A cysteine at the start of a helix marked the binding site on the target, a DUF1652 domain-containing protein from Pseudomonas. All structures and binding outcomes below came from computation, not measurement.

Target sequence: MFLSALELRNIIESSFLPKRCQCTLSPDLHMTVKVFGDHETDRVDLVVTGIDAASLNGCREINDLIAELRYDLANPPDSQSSRPRIRAH

Starting binder: MTVEEVFEIIIRRGMDMDEDERFMEELMRENGYSSREKYLIIKMFIDYYQRKQEAAARRRRRRAAQ

The two are predicted to dock like this:
Amino acid sequence: MFLSALELRNIIESSFLPKRCQCTLSPDLHMTVKVFGDHETDRVDLVVTGIDAASLNGCREINDLIAELRYDLANPPDSQSSRPRIRAH
Amino acid sequence: MTVEEVFEIIIRRGMDMDEDERFMEELMRENGYSSREKYLIIKMFIDYYQRKQEAAARRRRRRAAQ
Repeated sequence: MFLSALELRNIIESSFLPKRCQCTLSPDLHMTVKVFGDHETDRVDLVVTGIDAASLNGCREINDLIAELRYDLANPPDSQSSRPRIRAH
Repeated sequence: MTVEEVFEIIIRRGMDMDEDERFMEELMRENGYSSREKYLIIKMFIDYYQRKQEAAARRRRRRAAQ
């Protein structure tokens, strides 16, 4: 992938506008994405850690990540263990 | 060619995302774009496929609800 760390962060952060999004990338290529709430000064609506940025080496990989993050934002696995169990139907 | 013109060429000849991405990379290599221009083309490409996937998902959900 030709993208710099800054460019990758910009793509991910801009995908969540108008919500604030903070994407940080460590030197060992671990990425954390935080999406903040509209109304809160420091409330975080979604936090995903441990993303392997080295695997984001193509447009498909980036697109799949953003889609997964958007799904999680719409279906939050929030801090109160509200994550639904796998259902049999 | 402008970044918009390159993007239009890619989507007009579009097959699937993997083939379109390879085509985009070839066009960028052949045309010698700056880092900023490459970034803009890549961002347009990703935005396009996100919207396409979202529209398809919405259409499927609407049919299931009927």

The binder's second helix met that cysteine, C59, and its neighbours. Its third helix spanned the target helices bearing I11 and N63. The starting binder served as the first lead.

In the I46T/E54Q candidate, the predicted interaction was greatly weakened. Binder I46 had packed against target I11, C59 and I62, whereas threonine reached only I11. Q54, like the glutamate, merely grazed target R70. The smaller, polar T46 probably underfilled a hydrophobic patch.

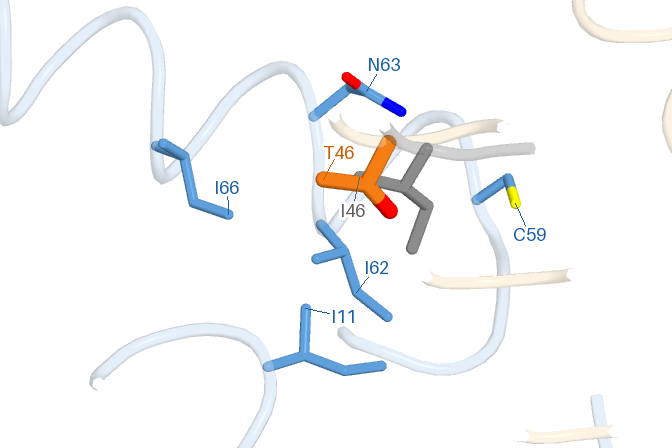
I46T near target I11, C59 and I62, with the old side chain gray, the new one orange and target residues blue. These views use one predicted model apiece and draw its polar contacts as dashes; only those that persist from model to model count as bonds in the text.

Binding was modelled for M17F/Q50K, which hurt it severely. No reliable pose emerged. Binder M17 had rested on target C59, R60 and N63, while Q50 had touched target I66 and hydrogen-bonded to R70. Lysine near that arginine may have been repelled.

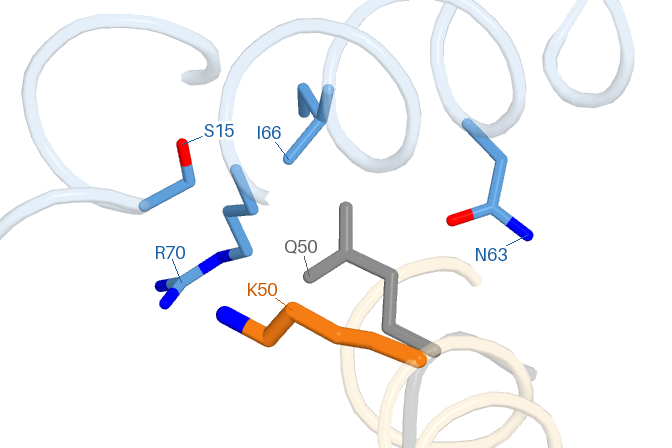
Q50K near target N63, I66 and R70.

With D18E/Q53N, the target was expected to be held more weakly. Binder D18 had formed a salt bridge with target R60, but the longer glutamate made no stable contact. The shorter N53 lost the hydrogen bond to target N63. Both substitutions preserved chemistry, suggesting that reach mattered.

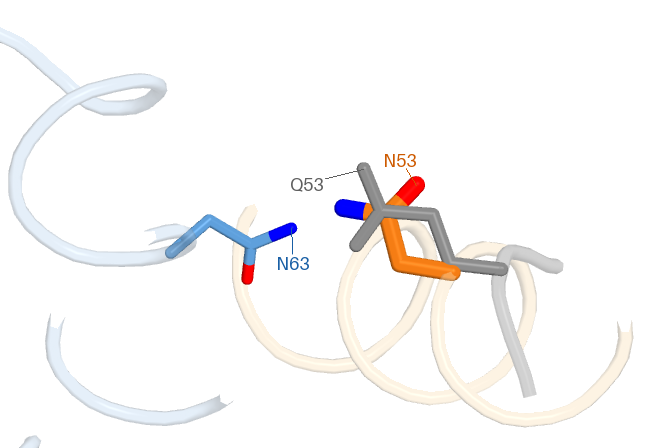
Q53N beside target N63.

The predicted binding call for M17W/Q53K was a large loss. Tryptophan kept methionine's partners, and K53 traded the hydrogen bond with target N63 for a salt bridge to D64. However, binder I46 left target C59 and E21 left G58, perhaps displaced by the bulky ring.

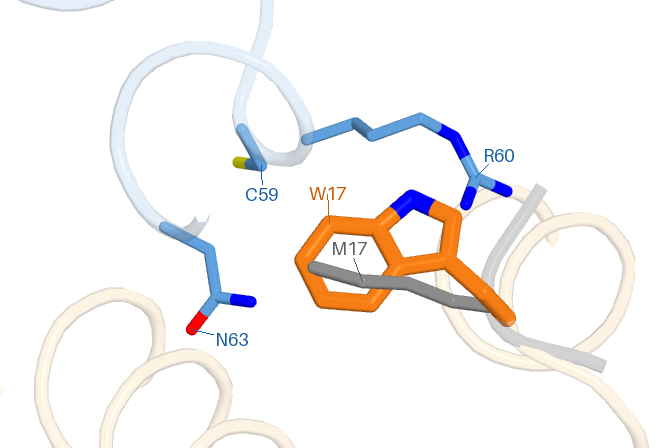
M17W against target C59, R60 and N63.

In the M17P/I46V/Q50F/E54K candidate, the modelled interaction was sharply weakened. The binder could not be placed with confidence. Proline could have distorted the second helix, and valine offered target I11 and I62 less surface, but neither effect was isolated.

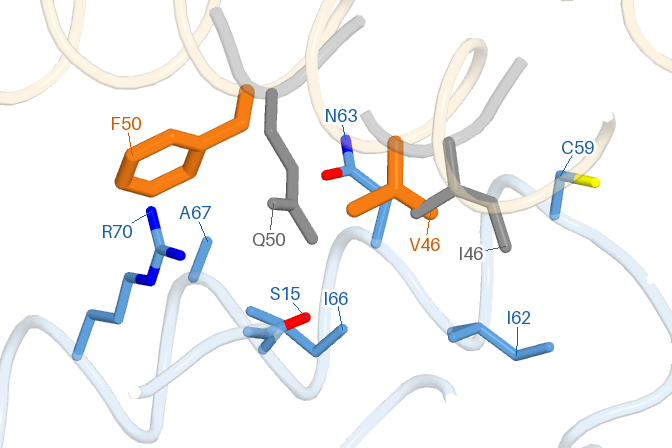
I46V and Q50F near target C59, I62, I66 and R70.

Binding was computed for E21F/S35I/Y49L/Q53F, which impaired it greatly. The pose became uncertain. Binder S35 and Y49 had been marginal contacts, but E21 had hydrogen-bonded to the backbone of target C59, and Q53 to N63. Phenylalanine side chains can make neither bond.

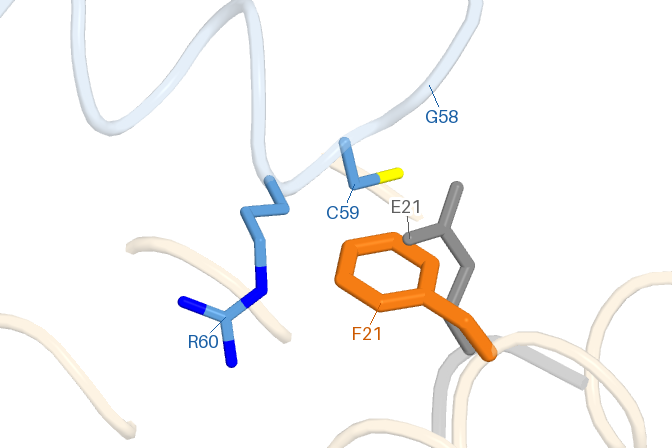
E21F, overlaid on the earlier pose, near target G58, C59 and R60.

With Q50L/Q53R, the target was predicted to be held more tightly. Leucine gave up the hydrogen bond to target R70 but packed against N63, I66 and A67, a largely nonpolar surface suited to it. Arginine kept the bond to target N63, paired with D64 and lay against A67. The backbone of binder I46 also gained a hydrogen bond to N63. This candidate became the current lead.

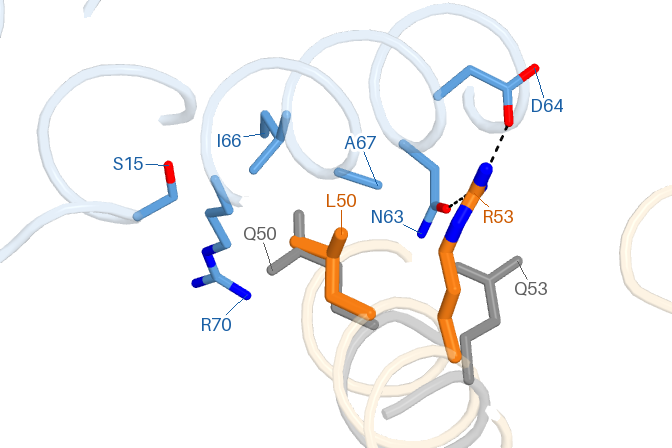
Q50L and Q53R among target N63, D64, I66, A67 and R70.

The computed binding call for Y39L/I46Y was a loss. The binder adopted a different pose. Position 39 exchanged target E7 for S14 and S15 while keeping I11, and Y46 abandoned target I11 and I62 for R60 and N63. Tyrosine may have been too large for isoleucine's niche.

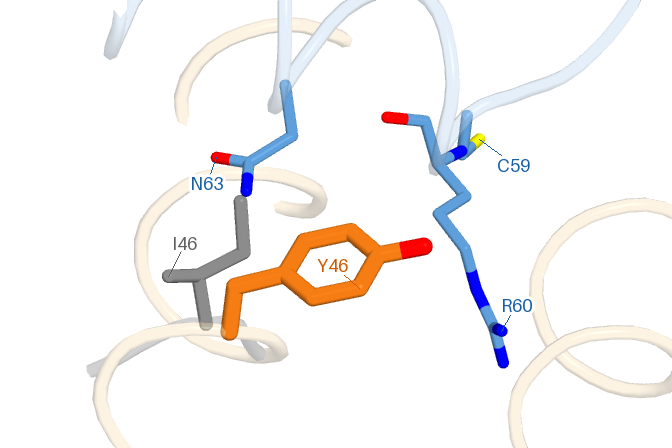
I46Y near target C59, R60 and N63, with the earlier binder overlaid on the new pose.

In the M17Y/M28Y candidate, the predicted interaction was much weaker. Position 28 made no lasting contact before or after. Y17 left target R60 and N63 for F2, while binder D18 lost its salt bridge and E21 its hold on target C59. The ring apparently shifted the second helix.

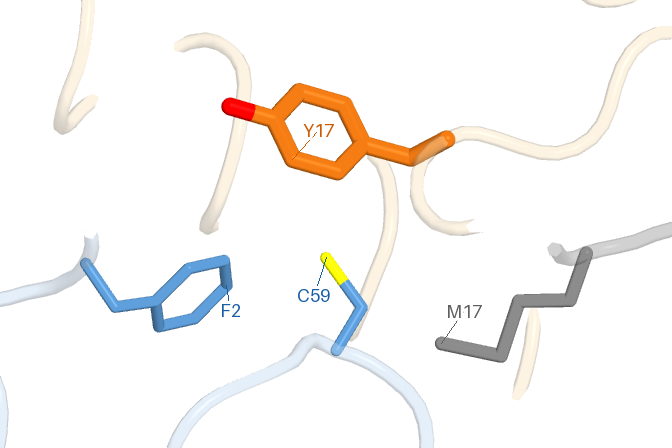
M17Y near target F2 and C59, with the earlier binder overlaid on the new pose.

Binding was modelled for M17I/R53Q, which neither helped nor hurt it. Isoleucine kept target R60 and N63 but lost C59, and glutamine only brushed arginine's former partners. Unless the substitutions offset each other, this suggested that binder L50 explained more of the earlier gain than R53. The current lead was retained.

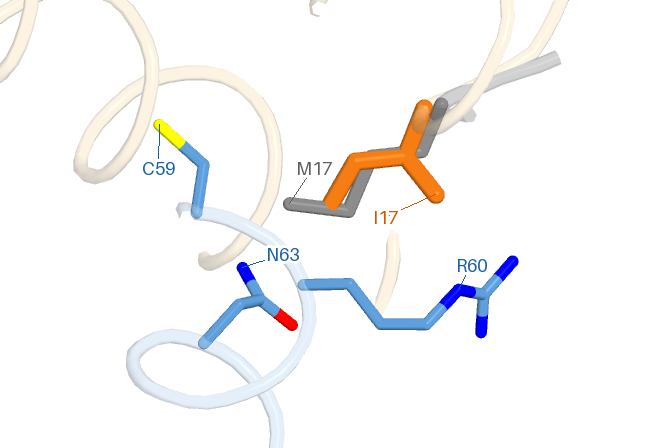
M17I beside target C59, R60 and N63.

With T2S/E25F, the target was expected to be held far more weakly. No dependable pose was found. Neither T2, in a binder loop, nor E25, in its second helix, had steadily touched the target, so the contacts offered no explanation.

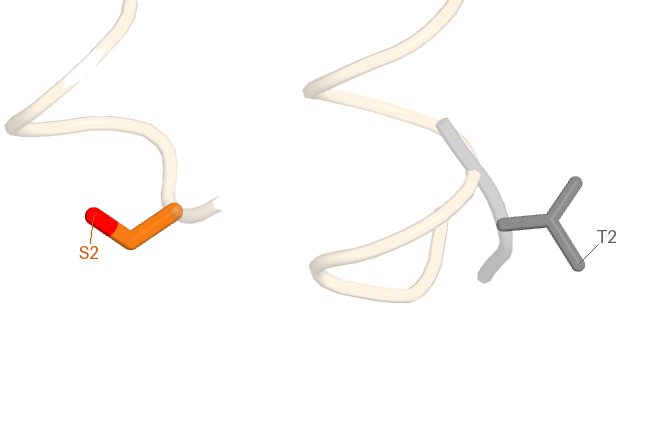
T2S, overlaid on the earlier pose, with no target residue close enough to draw.

The predicted binding call for E21R/I42R was a heavy loss. The binder's placement became unreliable. Its E21 had hydrogen-bonded to the backbone of target C59 and R60, where a helix's first turn generally favors negative charge, and I42 had packed on target L3. Arginine plausibly suited neither setting.

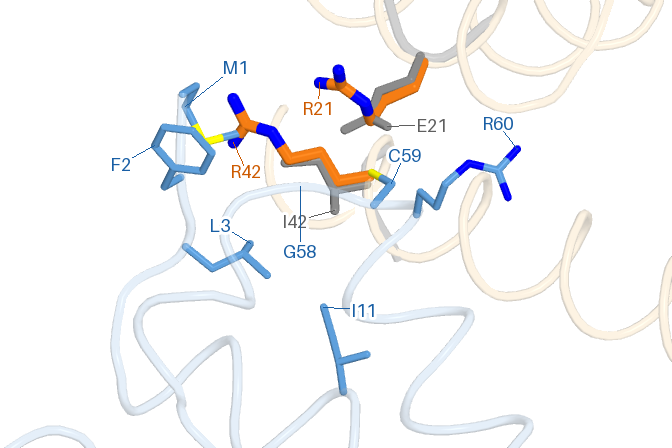
E21R and I42R, overlaid on the earlier pose, near target L3, C59 and R60.

In the Y39F/D47M candidate, the modelled interaction was strengthened. Phenylalanine retained target E7 and I11 and added N10, to which binder K43 now hydrogen-bonded. Methionine reached target S14 and S15, where aspartate had made no steady contact. Either less polar side chain could have improved packing. This candidate became the current lead.

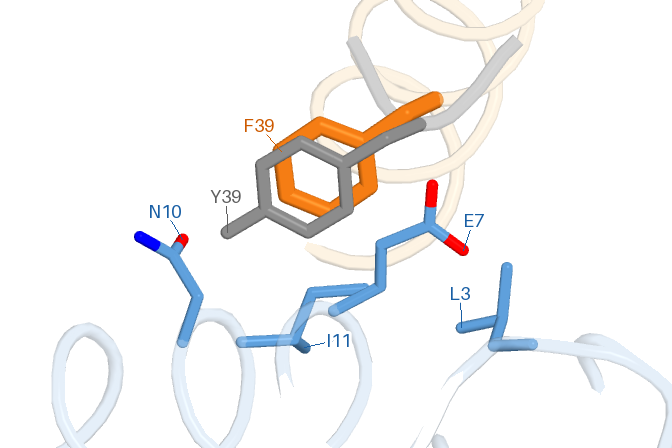
Y39F against target E7, N10 and I11.

Binding was computed for K43H/Y49M, which hurt it substantially. Histidine kept target I11 and the hydrogen bond to S14, but lost N10. M49 packed on target C59 and N63, while binder M17 lost those residues and R60, suggesting competition between the methionines.

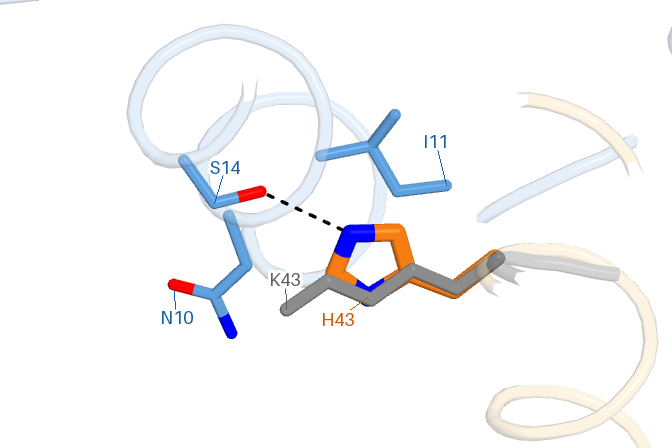
K43H near target N10, I11 and S14.

With M24L/F39Y/Y49R/R53I, the target was predicted to be held much more weakly. Restoring tyrosine at 39 coincided with both it and binder K43 losing target N10. I53 packed on target N63 but could not reproduce arginine's polar bonds. Positions 24 and 49 stayed peripheral, and no single cause was identifiable.

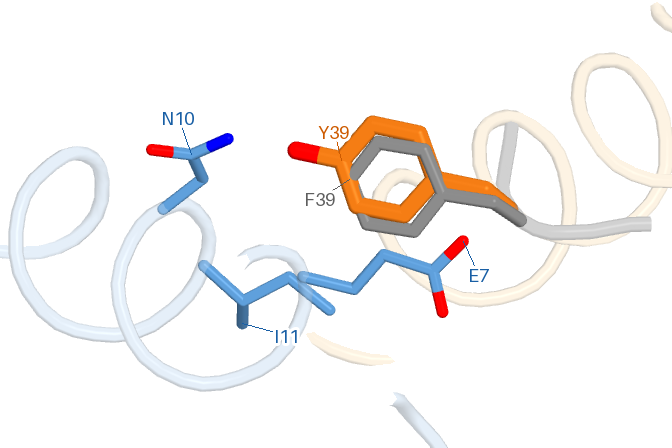
F39Y beside target E7, N10 and I11.

The predicted binding call for M17I/G32R/Y33F/K43H was a gain. I17 again packed on target R60 and N63, and H43 kept I11 and S14 without N10. Binder loop positions 32 and 33 made no steady target contact, so the interface did not explain the improvement. The tolerance of histidine here pointed to Y49M in the earlier loss. This candidate became the current lead.

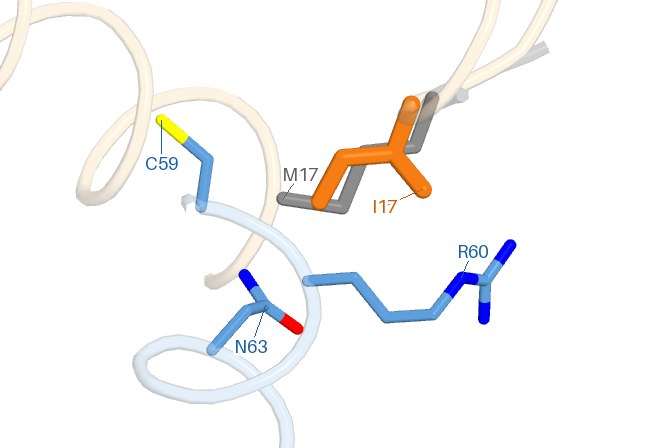
M17I near target C59, R60 and N63.

That last lead was the best overall, with a confidently modelled interface and far better predicted binding than the start. It carried M17I/G32R/Y33F/Y39F/K43H/D47M/Q50L/Q53R.

Final binder: MTVEEVFEIIIRRGMDIDEDERFMEELMRENRFSSREKFLIIHMFIMYYLRKREAAARRRRRRAAQ

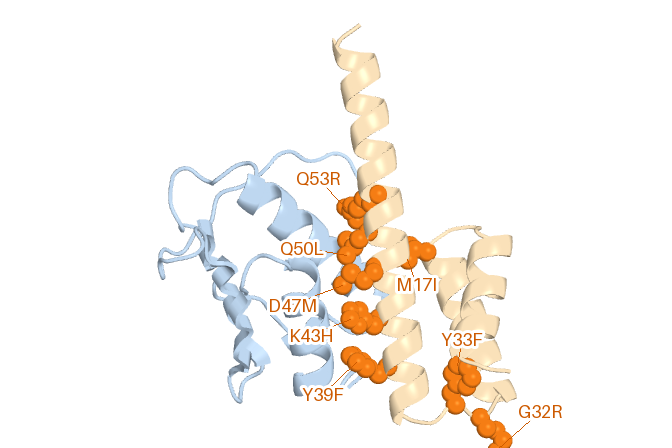
The final complex, with the target pale blue, the binder pale orange and substituted side chains as orange spheres.

Overall, the predictions favored a hydrophobic face on the binder's third helix: F39 on target E7, N10 and I11, I42 on F2 and L3, F45 on C59, I46 between I11, C59 and I62, M47 on S15, and L50 on I66 and A67. Polar contacts bordered it, with acidic binder D18 and E21 at target R60 and the C59 backbone, a hydrogen-bonding residue at 43 for target S14, and a long polar residue at 53, preferably arginine, near target N63 and D64. Position 17 suited methionine or isoleucine.

The predictions disfavored candidates with aromatics or proline at 17, a smaller or larger residue at 46, altered acids at 18 or 21, or replacements for Y49. Because substitutions were always combined, these individual preferences remained inferences.